Nanobody mutations against the LytTR-type domain of RcoM 2

The nanobody covers a patch of short helices, strands and loops on the HTH LytTR-type domain of RcoM 2, a heme-containing CO-sensing transcriptional regulator from Paraburkholderia xenovorans. All structures and binding effects here are computed estimates, with no experimental test behind them.

Target sequence: IPVYRKSRVILIDLKDIVRFQGDGHYTTIVTKDERYLSNLSLADLELRLDSSVYLRVHRSHIVSLPYAVELVKLDESVNLVMDDAEQTQVPVSRSRTAQLKELLGV

Starting nanobody: QVQLVETGGGLVQTGGSLRLSCKASGRTSGLRDVGWFRQAPGKERDFVAKIRWYFGTTTYADSVKGRFTISRDNASNMVYLLMNNLKPEDTAVYYCAAMPPLRYSSTRPESYDYWGQGTQVTVSS

The two are predicted to dock like this:
Amino acid sequence: IPVYRKSRVILIDLKDIVRFQGDGHYTTIVTKDERYLSNLSLADLELRLDSSVYLRVHRSHIVSLPYAVELVKLDESVNLVMDDAEQTQVPVSRSRTAQLKELLGV
Amino acid sequence: QVQLVETGGGLVQTGGSLRLSCKASGRTSGLRDVGWFRQAPGKERDFVAKIRWYFGTTTYADSVKGRFTISRDNASNMVYLLMNNLKPEDTAVYYCAAMPPLRYSSTRPESYDYWGQGTQVTVSS
């Protein structure tokens, strides 16, 4: 995935990416060590990524399933704990919960 | 359930080579890490090497770096440990182990749920 930084293009290996987070203007690419900004939308990324490995779980989040470490059941929803530096809890939309569980085998 | 079966152990002279194989069967989708551990008589199980099931990223114990190579064949669900330049201190029972999904990556045996029966490796001086 190309990332522009100070007039350079940096290629980030997909295997290093824990998750993608959108804010309406940019997509943040989160690895174990660093965060990067991308001009690609989550919709663009979803079309390019293998959905059996990288799943859009929420309008603002795509996650790498191999980096998922815990499902947290809430009253009416599920959060997914990711293996990034902050151990971020990512919300999972109700429409995506069944697909997520199927892909994780849970 | 995941079942793991090791093969390839045996007796070898110092400086020799062996390749261990681990066949994974059952529900292998979603595995996080697959690795090799070893246990010498009277000692705890020690980490040897691991590979990320999906991405192939490898990690080695310091004592085996440069001598051992872990690899996988996704088509056959096989994980291999190529052991070169073997030393008497490498003598142990070698175990294949697998880590389920929804788990932090780890080199600790307690993080692995599935274990093979073990295969003996003996390095003669």

Residues are numbered sequentially along each chain, without antibody numbering. Initially, CDR2 residues Y54 and F55 lie against target P66, with F55 also reaching K15 and V53. CDR1 residue R32 hydrogen-bonds to the target's P66 backbone and forms a salt bridge with D83. In CDR3, L102 rests on target A68 through L71 and L104, while Y104 meets target V69, D83 and Q87. Each mutant is compared with the template, the best design so far, and mutations always refer to the nanobody.

S29P+G56E+R108E scores level with the template, which stays. These positions, in CDR1, CDR2 and CDR3 respectively, make no lasting target contact before or after, which may explain their tolerance.

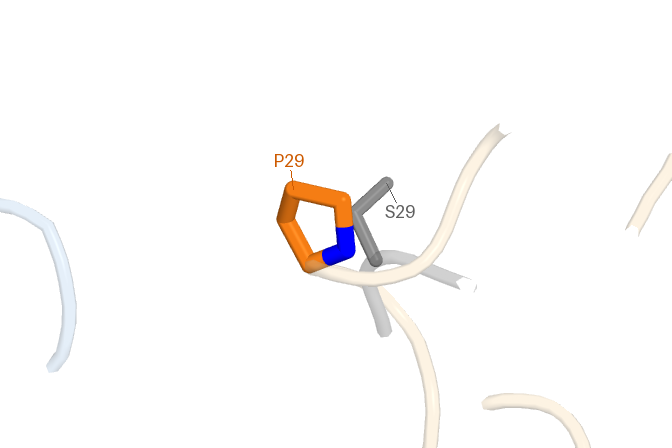
S29P has no target residue near enough to draw; close-ups show old side chains in gray, new ones in orange and target residues in blue. Only one of the repeated predictions is pictured each time, with dashes for its possible hydrogen bonds; the text counts only contacts that most of the models share.

R103F+S105M scores below the template. The original CDR3 residues only graze target A68, V69 and D83. With hydrophobic replacements the nanobody has no reliable placement, which such light contacts do not explain.

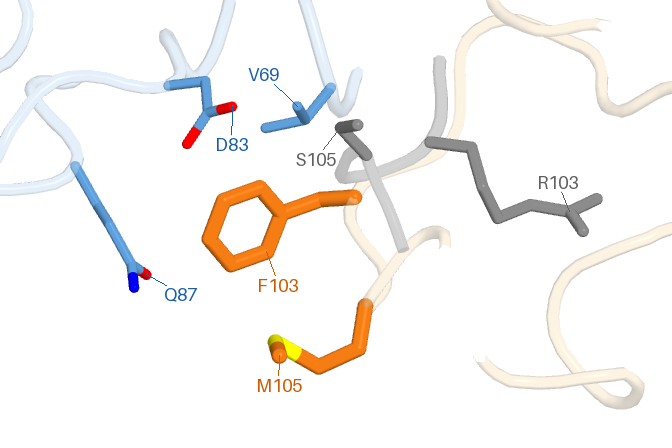
R103F+S105M overlaid on the earlier pose, with target V69, D83 and Q87.

Y54N also scores lower, and its pose is uncertain. The tyrosine ring covered target P66, and a small polar amide is probably a poor partner for proline's nonpolar ring.

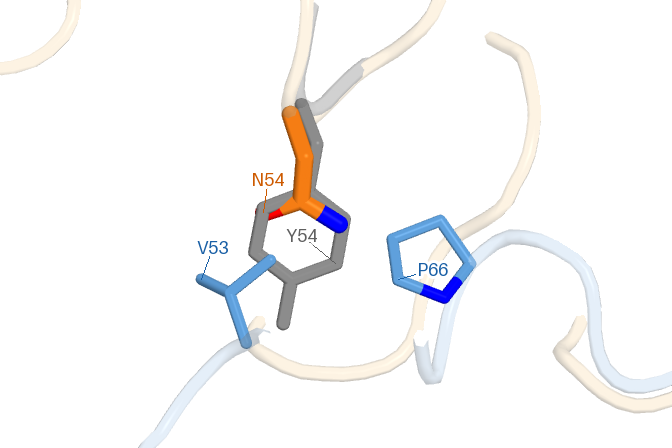
Y54N beside target V53 and P66.

S29T+Y54V+Y104R scores above the template and replaces it. T29 gains contact with target G105, and V54 nestles against V53 as well as P66. R104 keeps the tyrosine's contact with V69 and hydrogen bond to Q87 while adding a salt bridge to D83. Nanobody R32 gives up that acid and adds hydrogen bonds to the target's L65 and A68 backbone. Both nonpolar fit and charge pairing could contribute, but their shares cannot be separated.

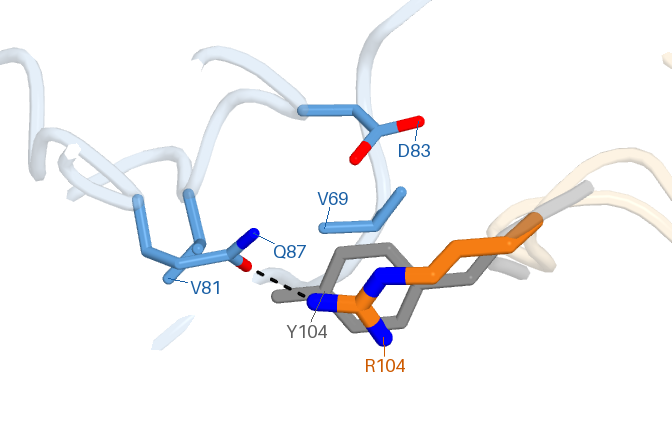
Y104R with target V69, V81, D83 and Q87.

G30V+R32Y+F55Y scores far below the new template, with no dependable pose. G30 in CDR1 lay lightly against target L103 and L104. Tyrosine is unlikely to reproduce R32's backbone hydrogen bonds, and at 55 it adds a hydroxyl to a ring already set among target K15, V53, Y54, P66 and Y67. Any of these changes could be responsible.

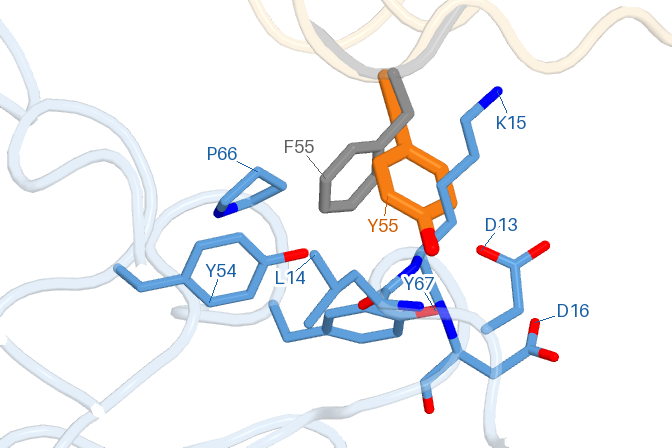
F55Y overlaid on the earlier pose, with target K15, Y54, P66 and Y67 among its neighbors.

For P101L+L102Y, the score falls far below the template and the placement becomes uncertain. P101 skimmed the target's last residues, L104 to V106, while L102 sat between V69, L71 and L104. Losing proline may loosen CDR3, and tyrosine may be too large for the leucine's site.

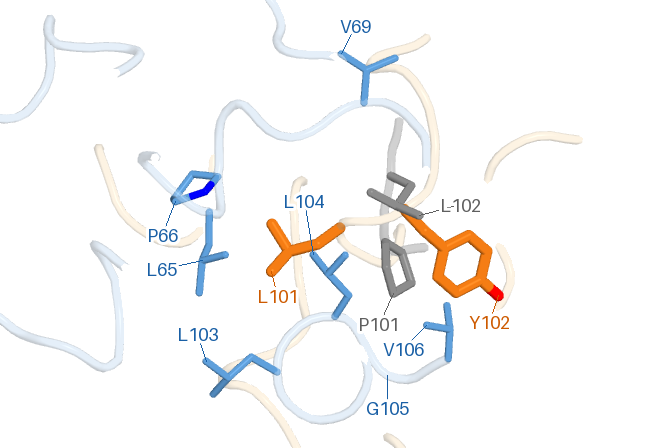
P101L+L102Y near target V69, L103, L104 and V106.

R32Y+L102K likewise scores far lower and yields no trustworthy complex. It removes the arginine that bonded to the target backbone and puts a charge where leucine met largely nonpolar surface. Either could be costly.

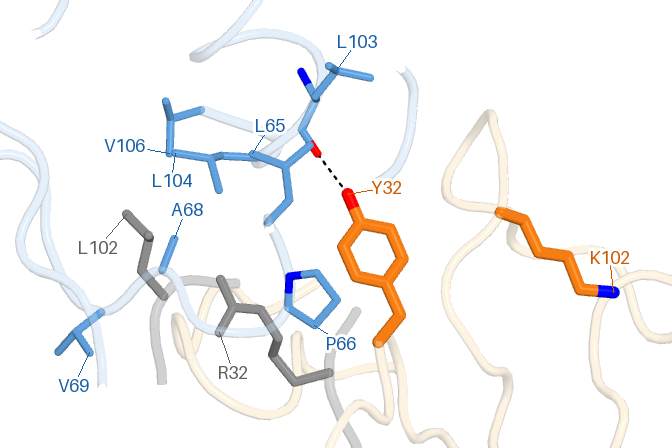
R32Y+L102K with target P66, A68, V69 and L104.

R52E scores far above the template and is carried forward. In CDR2, R52 hydrogen-bonded to target Y67 and the P66 backbone, whereas E52 has no persistent target contact. Nanobody R32 also loses its bonds to L65 and A68. The contacts therefore do not explain the gain, although less positive charge near R32 is one possibility.

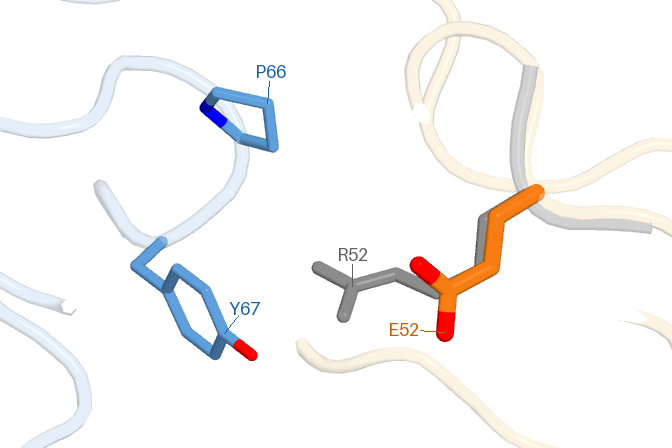
R52E near target P66 and Y67.

F55G+P101M scores far beneath this template, without a settled pose. Glycine removes the ring that spanned target K15, V53, Y54 and P66, and methionine replaces the rigid proline against target L104. Lost packing and added flexibility are both plausible causes.

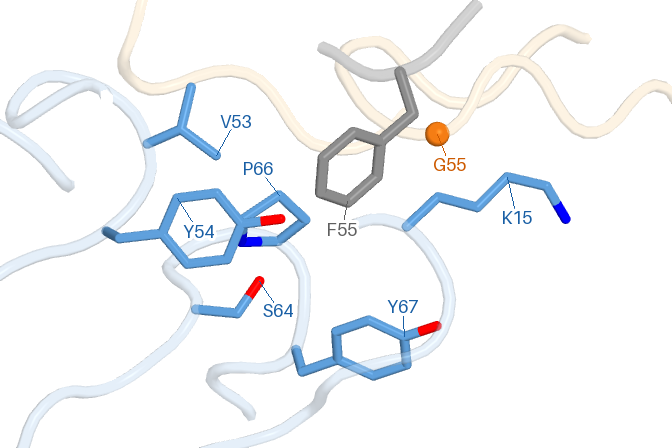
F55G with target K15, V53, Y54, S64, P66 and Y67.

With T57E+L102W+R103Y the score is again far below, and the binding mode is unresolved. T57 in CDR2 only brushed target K15, and R103 was similarly peripheral. L102 fitted against target A68, V69, E70 and L104, where tryptophan may be too bulky, though this mutant does not isolate it.

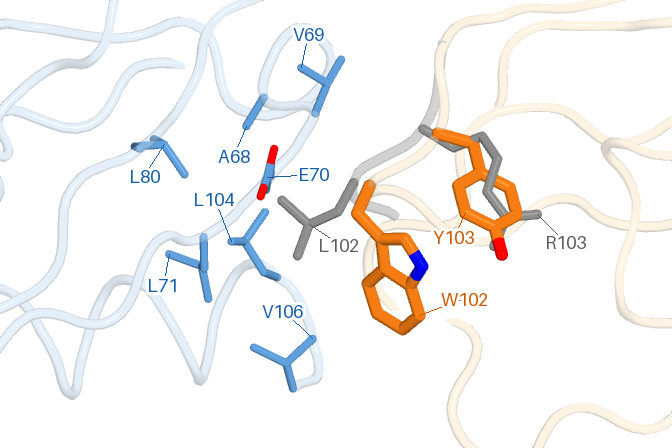
L102W+R103Y overlaid on the earlier pose, with target V69, E70, L71 and L104.

R27E+R32Y+P101F scores far below the template and cannot be placed with confidence. It alters the residues lying on target G105, P66 and L104, respectively. Every mutant containing R32Y fares badly, consistent with a need for the arginine's backbone bond, but each carries other mutations too.

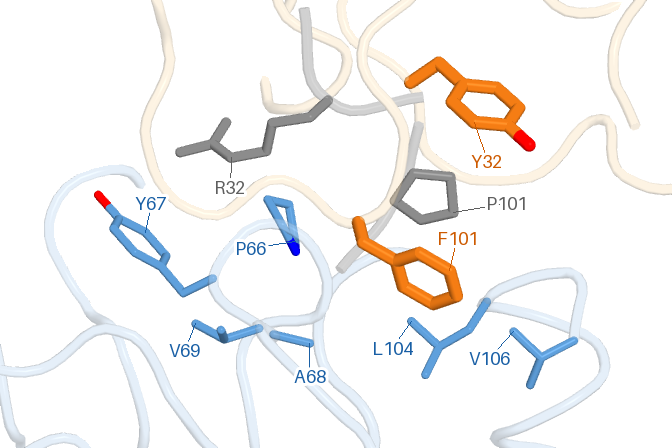
R32Y+P101F near target P66, Y67, L104 and V106.

T29I+V54Y+R104Y scores far lower while keeping a defined pose. I29, like T29, just reaches target L103, and the restored Y54 contacts V53 and P66 as valine did. Y104 retains the hydrogen bond to target Q87 but cannot form a salt bridge with D83, which pairs with nanobody R32 again. The drop is consistent with a preference for V54, R104 or both.

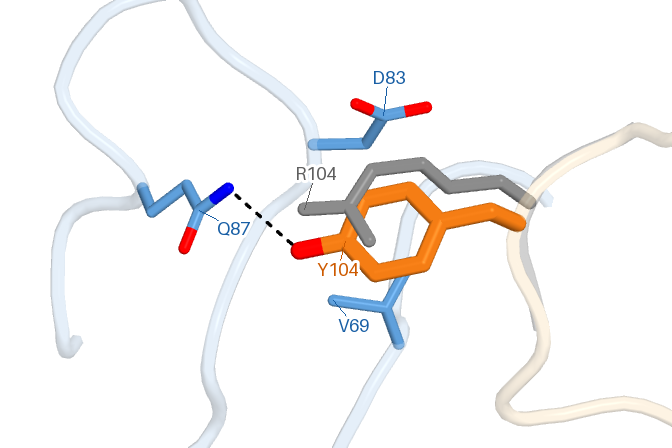
R104Y with target V69, D83 and Q87.

V54A+L102H+R104E scores far below the template, leaving the pose in doubt. Alanine offers less surface to target V53 and P66, histidine brings polarity to the leucine's site, and glutamate would face target D83 with a like charge. All three could hurt.

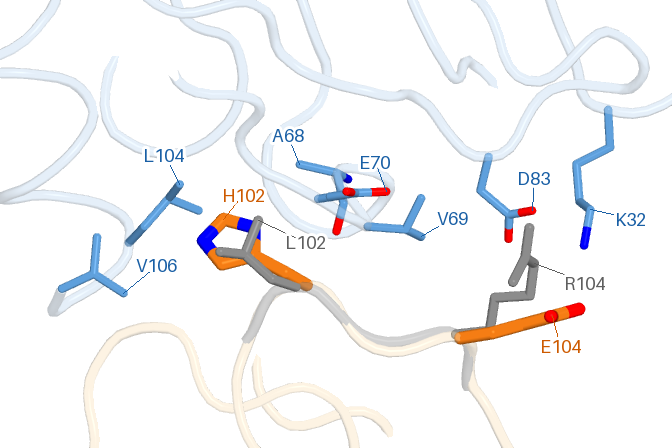
L102H+R104E overlaid on the earlier pose, with target V69, E70, D83 and L104.

G56E+T57R scores above the template and takes its place. E56, like the glycine, makes no stable contact. Where threonine only grazed target K15, R57 lies along it, hydrogen-bonds to its backbone and to Y67, and forms a salt bridge with D16. Nanobody F55 gains a backbone hydrogen bond to K15 and contact with Y67. Arginine's reach and charge seem the likelier cause, since G56E also appeared in a neutral mutant, but neither is tested alone.

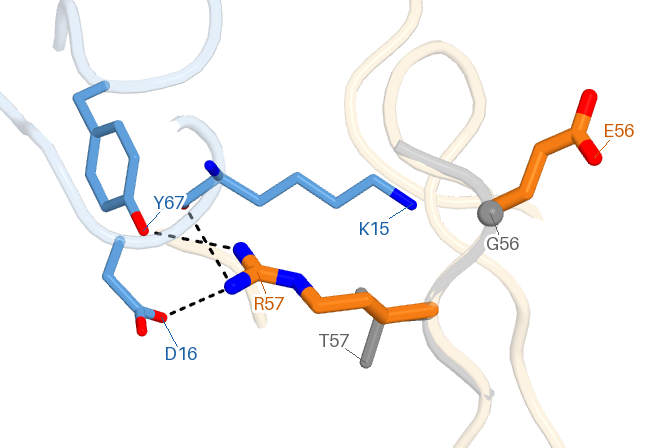
G56E+T57R with target K15, D16 and Y67.

R57S+R104S+S105T scores below the template. S57 keeps only a faint contact with target K15, and nanobody F55 loses its backbone bond there. S104 hydrogen-bonds to target D83 but no longer reaches V69 or Q87, while position 105 stays off the target. Losing both salt bridges probably matters.

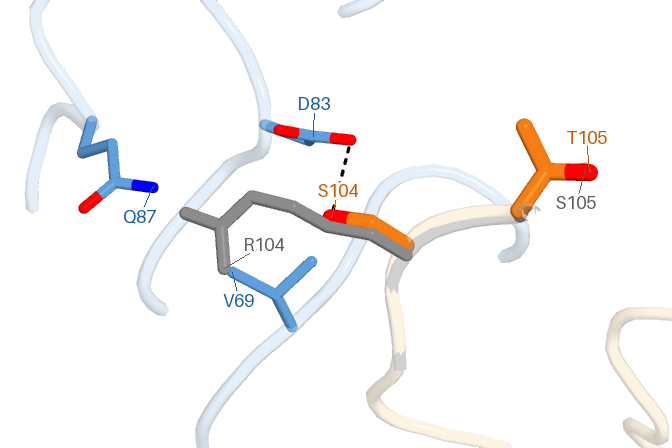
R104S+S105T near target V69, D83 and Q87.

F55D scores far below the template, and the pose shifts. Aspartate still touches target K15 and hydrogen-bonds to Y67, but abandons V53, Y54 and P66 and sits near the like-charged D16. Nanobody R57 loses its bond to the K15 backbone, and R32 moves off P66. This single mutation suggests that the phenyl ring helps seat the whole interface.

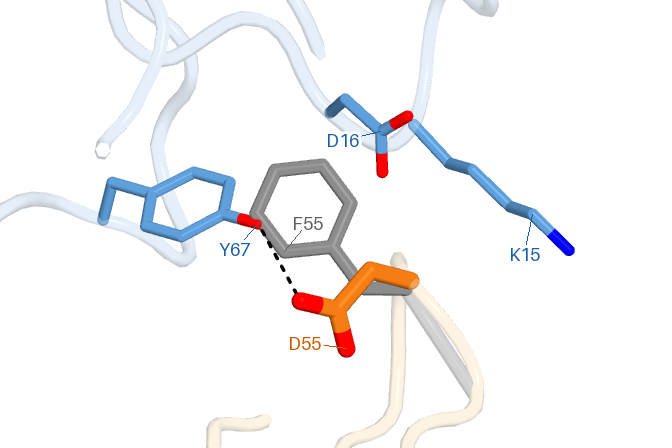
F55D with target K15, D16 and Y67, the old binder overlaid on the new pose.

The best design carries S29T+R52E+Y54V+G56E+T57R+Y104R. It scores far above the start and has a confidently predicted interface.

Final nanobody: QVQLVETGGGLVQTGGSLRLSCKASGRTTGLRDVGWFRQAPGKERDFVAKIEWVFERTTYADSVKGRFTISRDNASNMVYLLMNNLKPEDTAVYYCAAMPPLRRSSTRPESYDYWGQGTQVTVSS

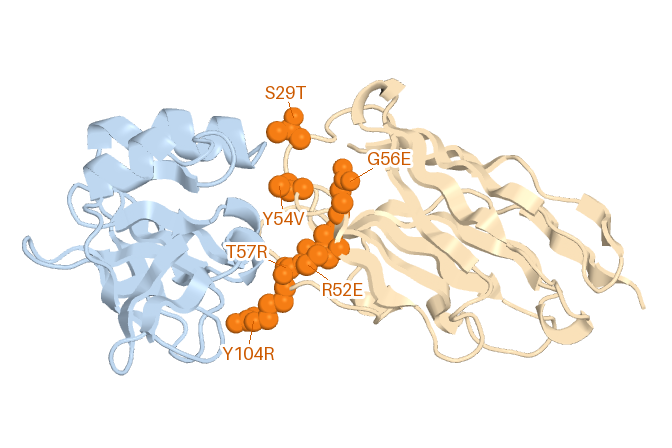
The final complex, with the target in pale blue, the nanobody in pale orange and side chains that differ from the start as orange spheres.

For this target, the predictions favor a nonpolar center flanked by arginines. On the nanobody, that means phenylalanine at 55 and a hydrophobic residue such as valine at 54 over target V53 and P66, with P101 and L102 against the surface around target V69 and L104. Arginines at 57 and 104 pair with target D16 and D83, and R32 bonds to the P66 backbone. Glutamate is preferred to arginine at nanobody position 52, despite making no lasting contact. The predictions disfavor asparagine at 54, aspartate at 55 and short side chains replacing the salt-bridging arginines. Aromatic or charged replacements for L102, and tyrosine at 32, also look best avoided, although that evidence comes only from combined mutations.